# Side-chain swaps in a minibinder against an SRPBCC family protein

The target is an SRPBCC family protein from a Gammaproteobacteria bacterium.

Target sequence: MAKASVVNEFEVDPNLLWGKVKQFNNMHEHLPSMITSCELQGTGQGAKRICGTENGPILETLQLLDDANMTLEYSIDNEDAPMPVSNYLGTVSVKKLADQQAEFTWSAVFEPKGMPEAEVVAMLEGAFNALQASLVESV

Starting binder: MSSLKERVLKFASNSEEVDSIVDLIREKGGEYGDMFAKIFRYALEAAKKNKRRRISKNFLRFLERVKEILEER

Predicted structure:
Amino acid sequence: MAKASVVNEFEVDPNLLWGKVKQFNNMHEHLPSMITSCELQGTGQGAKRICGTENGPILETLQLLDDANMTLEYSIDNEDAPMPVSNYLGTVSVKKLADQQAEFTWSAVFEPKGMPEAEVVAMLEGAFNALQASLVESV
Amino acid sequence: MSSLKERVLKFASNSEEVDSIVDLIREKGGEYGDMFAKIFRYALEAAKKNKRRRISKNFLRFLERVKEILEER
Repeated sequence: MAKASVVNEFEVDPNLLWGKVKQFNNMHEHLPSMITSCELQGTGQGAKRICGTENGPILETLQLLDDANMTLEYSIDNEDAPMPVSNYLGTVSVKKLADQQAEFTWSAVFEPKGMPEAEVVAMLEGAFNALQASLVESV
Repeated sequence: MSSLKERVLKFASNSEEVDSIVDLIREKGGEYGDMFAKIFRYALEAAKKNKRRRISKNFLRFLERVKEILEER
């Protein structure tokens, strides 16, 4: 089981950032280099997110939504997702450091598929860094 | 030694080096190469533009990991 994890600090209100993150939506706005559309079915824990890509959909489920700890977990559900991963579980969390300072963590555990583990980790690190930056800018 | 921020910005401002890395990612990445190349460029552009971010060891680690993959494999 491989792991990728990105931790960054941002000058942003942690509660507003978490408010954006927990919406579990609009991935095409935050990672347009990969995601062409985003549809959310339901809200909160158990919601399903359908992310379109030029190579097919990525179907995701919000497995855990923990507002008290500003943390969520999500899975990729479809075996044929156009991603070099299987058994993927992502974790996203925000930690309050100060009124205008947040620690933003995006991590995942997975099995590499069709690409060497090191390259999958690097690709995910790139995506997580970009997602974090975009979400912070939307606040 | 330069700050972590200065090191990242100096790397990111060298457009010929960035383009070369993007091309190598696309070439070496097989069926996922184009996706990875697009993600790399977007992540770098986002880091350059984000005023609220302290450039961290984690972002520098990401850049170093990409360079290692391309130079040694």

Every structure and binding outcome described here was predicted by computation rather than measured.

## 1. R54->M and I55->V

These swaps were predicted to leave the complex about as stable as before. Both lay in binder helix 4, facing a target strand. R54 had only grazed target E9, whereas methionine rested against target F10. I55 had no lasting contact, and valine merely brushed target N8 and E9. Neither original residue apparently had much to lose, and the starting design remained the baseline.

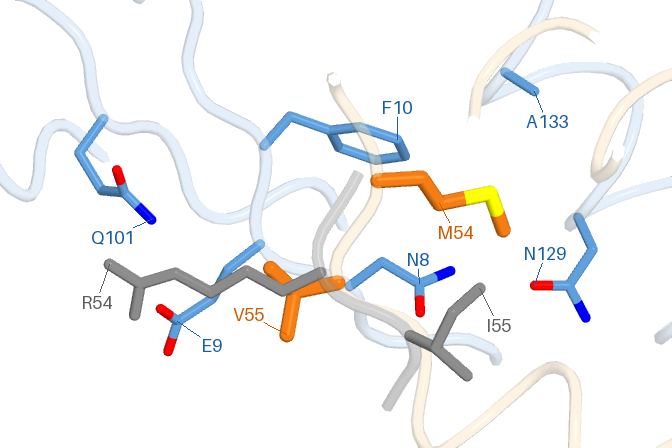
R54->M and I55->V near target N8, E9 and F10, with old side chains in gray, new ones in orange and target residues in blue. Only one of the repeated predictions is pictured each time, with dashes for its possible hydrogen bonds; the text counts only contacts that most of the models share.

## 2. F36->M and A43->Y

Predicted binding strength was far lower than for the baseline. In binder helix 3, F36 had covered target A122 and M123, while A43 sat against G126 of the same target helix. The variant could not be placed reliably. Tyrosine may have been too bulky for so close an approach, though losing the phenylalanine ring could also have mattered.

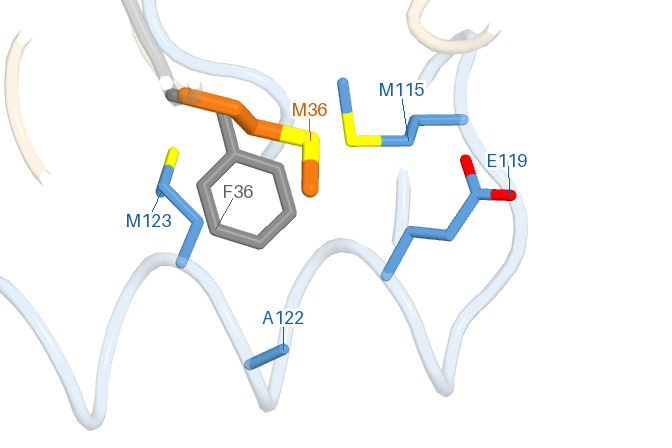
F36->M with target M115, E119, A122 and M123.

## 3. F36->L and Y42->E

This variant brought a predicted loss of affinity. Leucine at binder position 36 still touched target M123 but no longer reached A122. Binder Y42 had lain along the target's L31–S33 loop and A130, hydrogen bonding to the H30 backbone. Glutamate kept the loop contacts, gave up A130 and bonded instead to the backbone and side chain of S33. Either reduction in buried surface might have been costly.

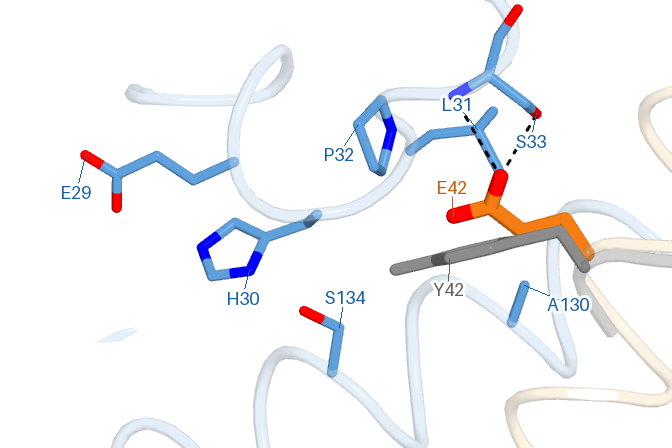
Y42->E with target H30, L31, P32, S33 and A130.

## 4. F36->I and K38->V

The binder bearing these swaps was expected to hold the target far less well than the baseline. Isoleucine replaced the ring that had covered target A122 and M123, and valine removed the charge that had paired with target E54. No dependable binding arrangement emerged. Both new residues are β-branched, which may also have strained binder helix 3.

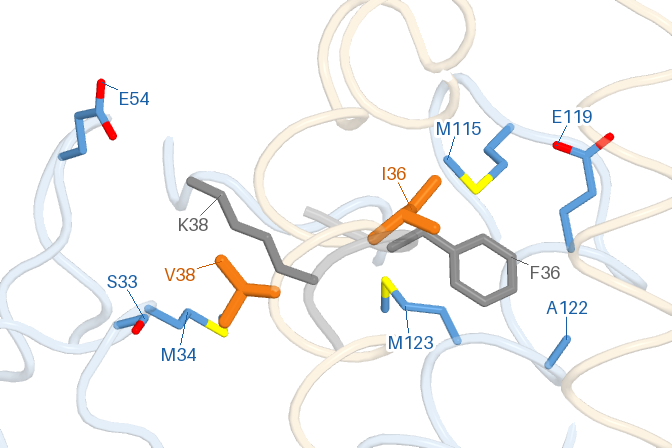
F36->I and K38->V with target E54, A122 and M123.

## 5. A43->E and R52->Q

In the prediction, these swaps left affinity far lower. Binder R52, in the loop before helix 4, had touched target E11 and V136 and hydrogen bonded to the backbones of E11, V136 and V139. Glutamine kept none of this. Binder E43 stayed against target G126 and bonded to the A130 backbone, but binder Y42 lost target H30 and L31. A large, charged residue at 43 may have disturbed the fit between the helices.

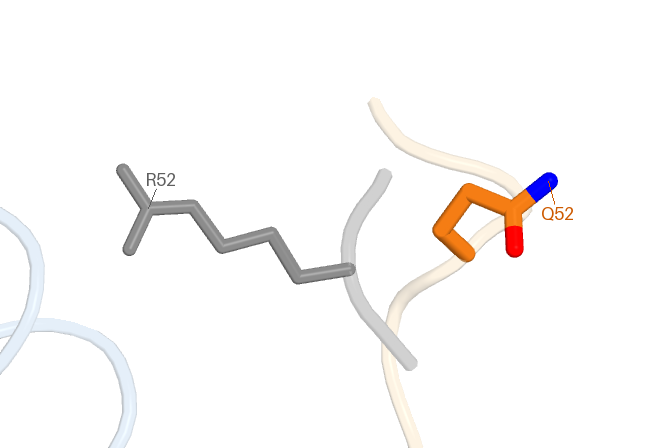
R52->Q with the old binder laid onto the new pose, where no target residue is close enough to be drawn.

## 6. Y42->E and A46->G

Taken together, these swaps appeared to favor binding in the model. Binder E42 again hydrogen bonded to the backbone and side chain of target S33, this time retaining A130 as well as the loop. A turn further along, binder G46 gave up alanine's contact with A130 and only skimmed target A133, while binder N50 gained target F10.

Removing a methyl group may have let the helix settle differently. Because Y42->E featured in both a gain and a loss, F36->L became the likelier liability in variant 3. The design with E42 and G46 became the baseline.

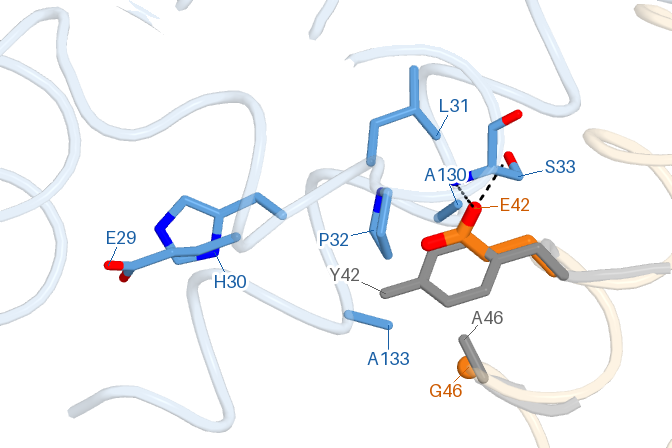
Y42->E and A46->G with target L31, P32, S33, A130 and A133.

## 7. R53->M and F59->I

This pair of helix 4 swaps was computed to destabilize the complex. Binder R53 had hydrogen bonded to target N8 and N129, linking a strand and a helix, while leaning on F10. Methionine touched N8 and F10 but could not supply those bonds. Isoleucine, like binder F59 before it, met target N129. Lost polar contacts, including one from binder N50 to target E137, offered a plausible explanation.

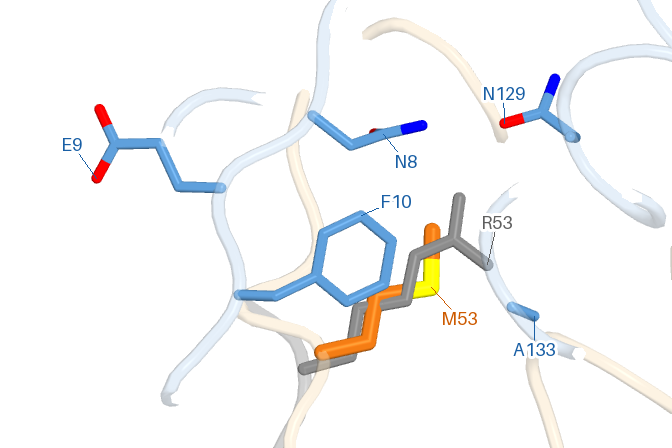
R53->M with target N8, F10 and N129.

## 8. I69->Q and R73->L

Modelled binding strength fell far below the baseline's. Near the binder's C-terminus, I69 had rested on target E119 and R73 had formed a salt bridge with it. Glutamine moved to target A118, and leucine touched E119 without complementing its charge. The loss of both a nonpolar contact and an ion pair probably loosened this end, and distant binder N50 also left target F10 and A133.

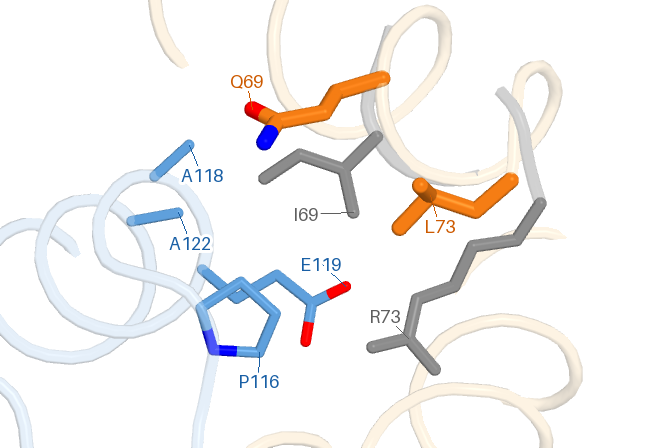
I69->Q and R73->L with target A118 and E119.

## 9. R53->Y and F59->D

A large loss of affinity was predicted for this variant. Tyrosine at binder position 53, like methionine earlier, lay against target N8 and F10 without arginine's hydrogen bonds. Aspartate at 59 hardly reached target N129, where phenylalanine had rested. The steeper fall than in variant 7 could reflect a short, charged residue displacing a hydrophobic one, although both positions differed.

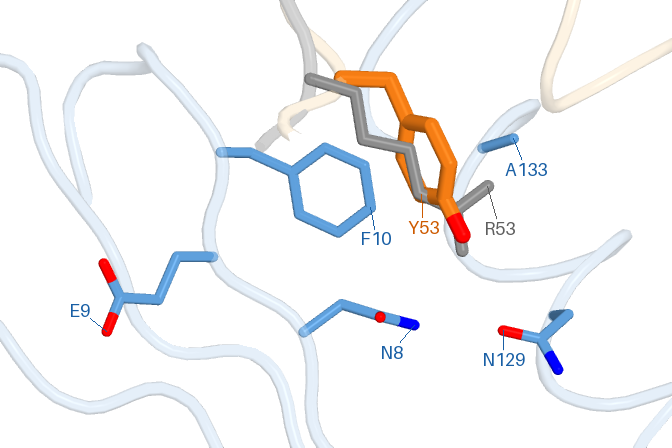
R53->Y with target N8, F10 and N129.

## 10. F36->W and G46->A

This binder was expected to grip the target less well than the baseline. Tryptophan kept target A122 and M123 and added M115, while the restored alanine lightly touched target A130 and A133. Binder N50 lost target F10 and E137. Its F10 contact had arrived with G46, hinting that glycine helped seat this region, but an oversized ring at 36 could equally have caused the decline.

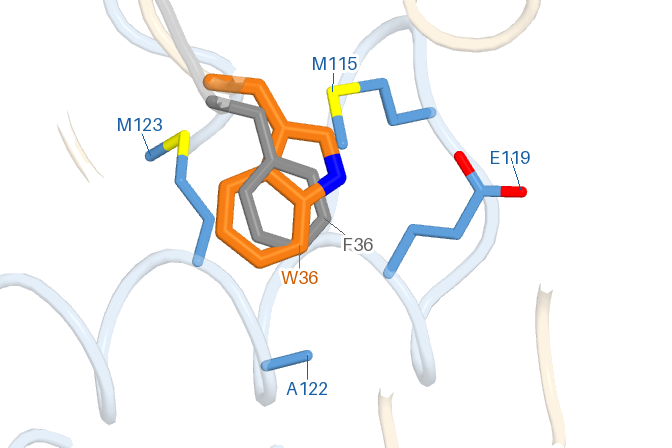
F36->W with target M115, A122 and M123.

## 11. G29->F and R52->K

These swaps left predicted affinity higher. G29, in binder helix 2, had scarcely met target M115. Phenylalanine spread across M115, E119 and M123, and binder Y32 joined it on M123 as binder M35 and I39 withdrew. Binder R52 had by now been touching only target E11, whereas lysine made backbone bonding with E11, met V136 and bonded to the V139 backbone.

Both covering the methionines and re-engaging the binder loop could have helped. F29 and K52 entered the baseline.

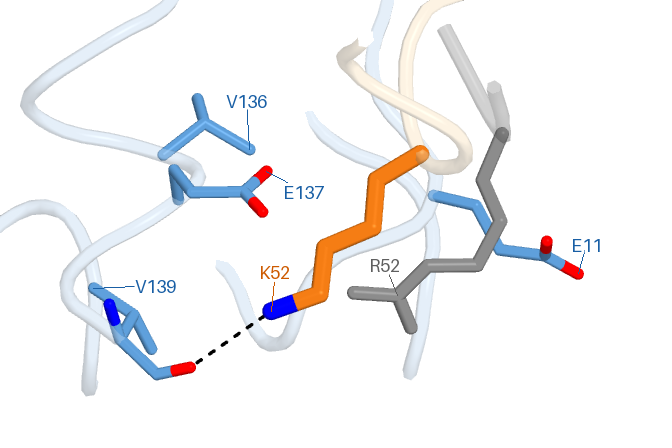
R52->K with target E11, V136 and V139.

## 12. K52->S and R54->M

As a pair, these swaps appeared roughly neutral for predicted binding. Serine gave up lysine's contacts with target E11, V136 and V139 and just grazed F10. Methionine surrendered the salt bridge and backbone bonding that binder R54 now had with target E9. A new salt bridge from binder K28 to target E119 may have compensated, but the contacts did not readily explain such tolerance. The baseline was kept.

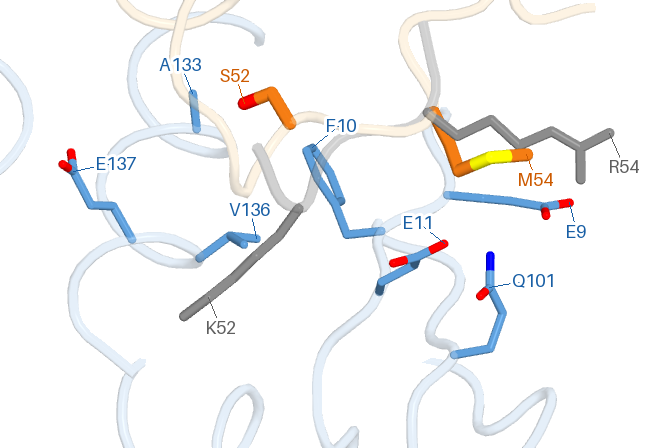
K52->S and R54->M with target E9, F10, E11 and V136.

## 13. R53->P and R65->K

The computed effect was a strong destabilization of the complex. Proline at binder position 53 lost target N8, F10 and N129 altogether. Lysine at 65 preserved the salt bridge to target E125 but not arginine's contacts with V121 and A122. Every replacement of R53 had now removed its hydrogen bonds and accompanied a decline, though always alongside another swap.

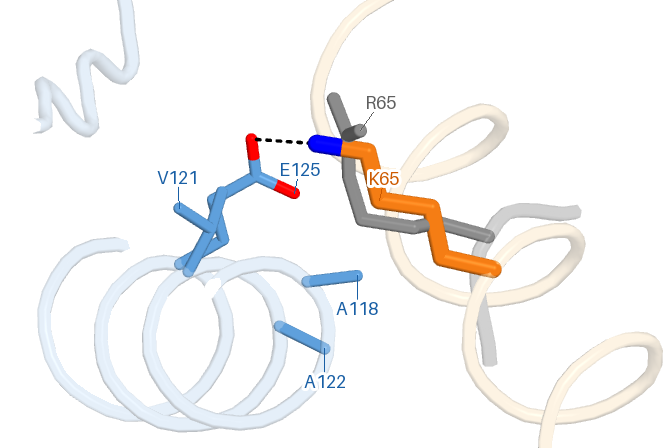
R65->K with target V121, A122 and E125.

## 14. R54->A and F62->L

Binding was predicted to be weaker than for the baseline. Alanine touched target N8 in place of arginine's bonds to E9. In the middle of binder helix 4, leucine kept target G126 but traded E125 for A122. Since methionine had been tolerated at 54, suspicion fell on the loss of F62, whose flat ring probably suited the exposed surface at a glycine. Alanine's small size remained another possible cause.

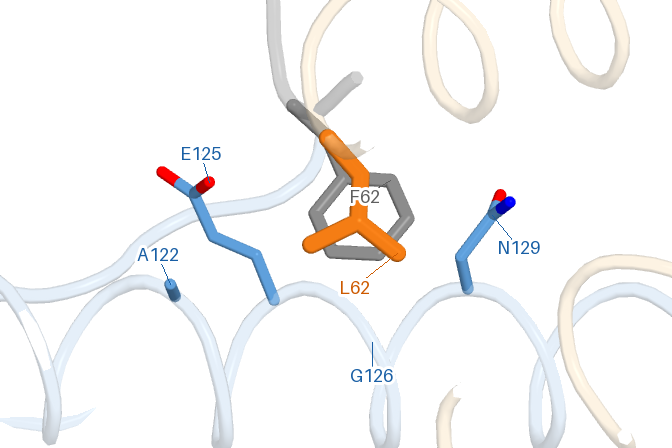
F62->L with target A122, E125 and G126.

## 15. N58->L and V66->M

This variant showed a large predicted drop in affinity. Binder N58 had hydrogen bonded to the backbone of target V7, and leucine could only lean against that residue. Methionine at 66 touched target A122 as faintly as valine had. Covering a strand's polar backbone without offering it a partner is generally costly, and may have been so here.

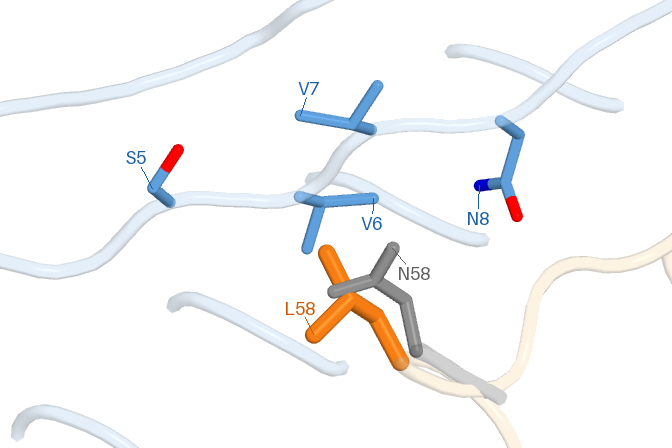
N58->L with target V6, V7 and N8.

## 16. F36->I and K38->Y

With these swaps, the binder was expected to adhere far more weakly than the baseline. Binder F36 had lain on target A122 and M123, and binder K38 against target S33. As in variant 4, the complex could not be modelled with confidence. The shared isoleucine was a natural suspect, but both variants also removed K38.

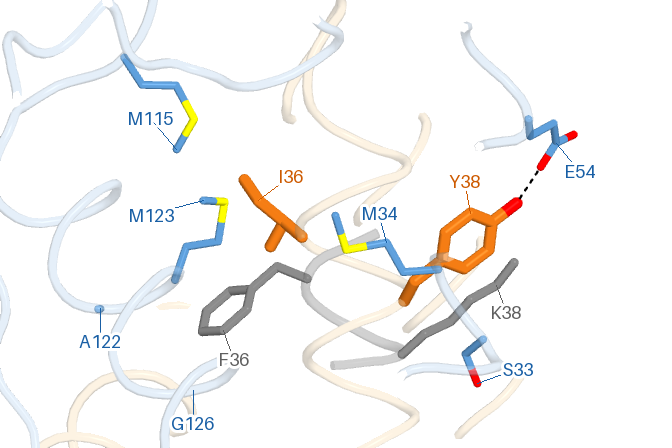
F36->I and K38->Y with target S33, E54, A122 and M123.

## 17. I39->M and N50->D

Affinity came out far lower in the model. Methionine in binder helix 3 kept target M34 and A127 but exchanged G126 for M123, which binder F29 and Y32 lost. Aspartate dropped asparagine's hydrogen bond to the target A133 backbone and, while touching F10, brought a negative charge near target E137. Charge repulsion and the rearranged hydrophobic patch could each have contributed.

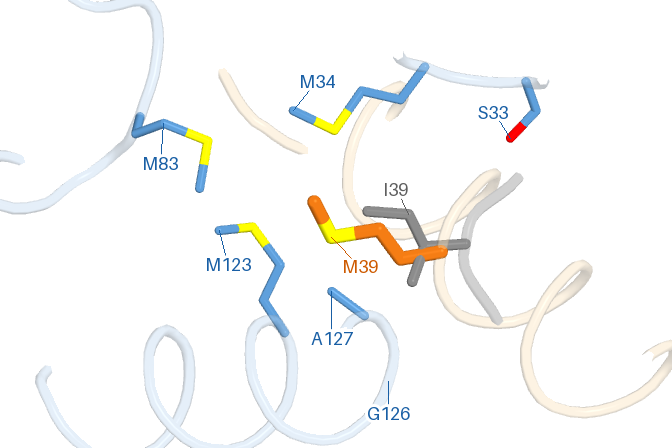
I39->M with target M34, M123, G126 and A127.

## 18. E42->D and F62->M

Together, these swaps appeared to disfavor predicted binding strongly. The shorter aspartate retained the hydrogen bonds to target S33 but no longer reached A130. Methionine touched target E125 and G126 just as phenylalanine had. Elsewhere, binder F29 and Y32 left target M123, and binder R65 left V121. Such modest changes did not fully account for so large an effect.

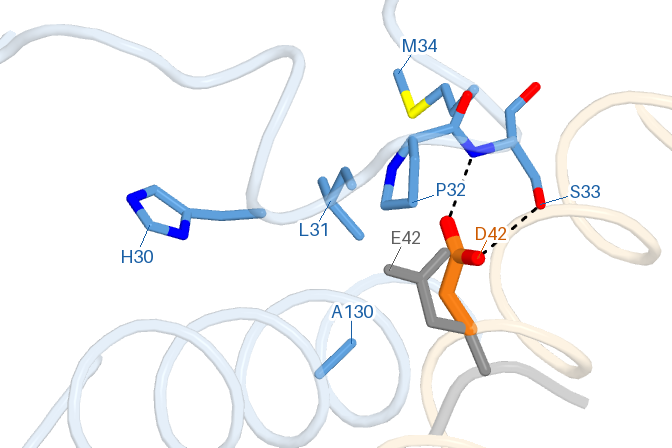
E42->D with target L31, P32, S33 and A130.

## 19. K52->S and I69->M

This pair was predicted to stabilize the complex greatly, and the binder shifted on the target. Binder S52 left target E11, V136 and V139, hydrogen bonding instead to the E9 backbone and resting on F10. Binder M69 kept target E119 and traded A118 for A122. Binder M35 gained target M83 and M123, while F29 and Y32 released M123.

K52->S had been part of a neutral variant earlier, so the gain may have depended on M69 or on retaining R54, which formed a salt bridge with target E9 in the new pose. Both swaps were carried forward.

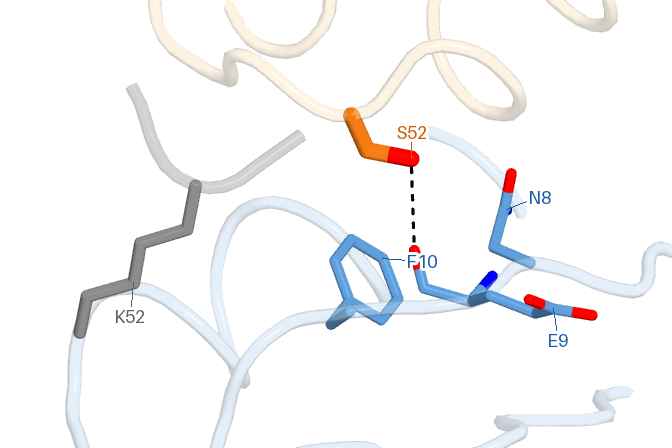
K52->S with target N8, E9 and F10, the old binder laid onto the new pose.

## What the target wants from a binder

Variant 19 was the best design overall, with a confidently modelled interface and far better predicted binding than the start. It carried G29->F, Y42->E, A46->G, R52->S and I69->M.

Final binder: MSSLKERVLKFASNSEEVDSIVDLIREKFGEYGDMFAKIFREALEGAKKNKSRRISKNFLRFLERVKEMLEER

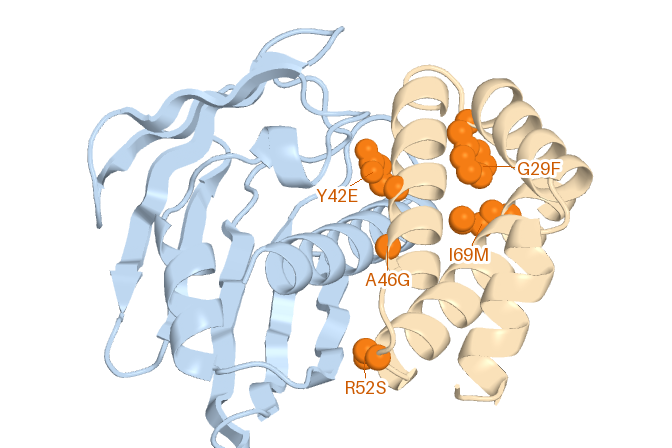
The final complex, with the target in pale blue, the binder in pale orange and side chains that differ from the start as orange spheres.

The predictions favored hydrophobic cover for target M34, M83, M115 and M123, supplied by binder F29, Y32, M35, F36 and I39. Along the target helix, they favored a small residue at binder position 43 and phenylalanine at 62 against G126, with flexible methionine at 69 over E119 and A122. Glycine at 46 accompanied a gain.

Around this core, the preferred design matched polar groups: binder E42 with target S33, S52 with the E9 backbone, and N58 with V7 and N8. Binder K38, R54 and R73 paired with target E54, E9 and E119, respectively, although R54 had been replaceable by methionine in earlier poses.

The predictions argued against replacing binder F36 or F62, enlarging position 43, putting an acid at 50 near target E137, or removing the hydrogen bonding of N58. They also favored keeping R53 in the earlier poses, though it was not among the final contacts. Because every variant changed two residues, these preferences remain inferences about the individual positions.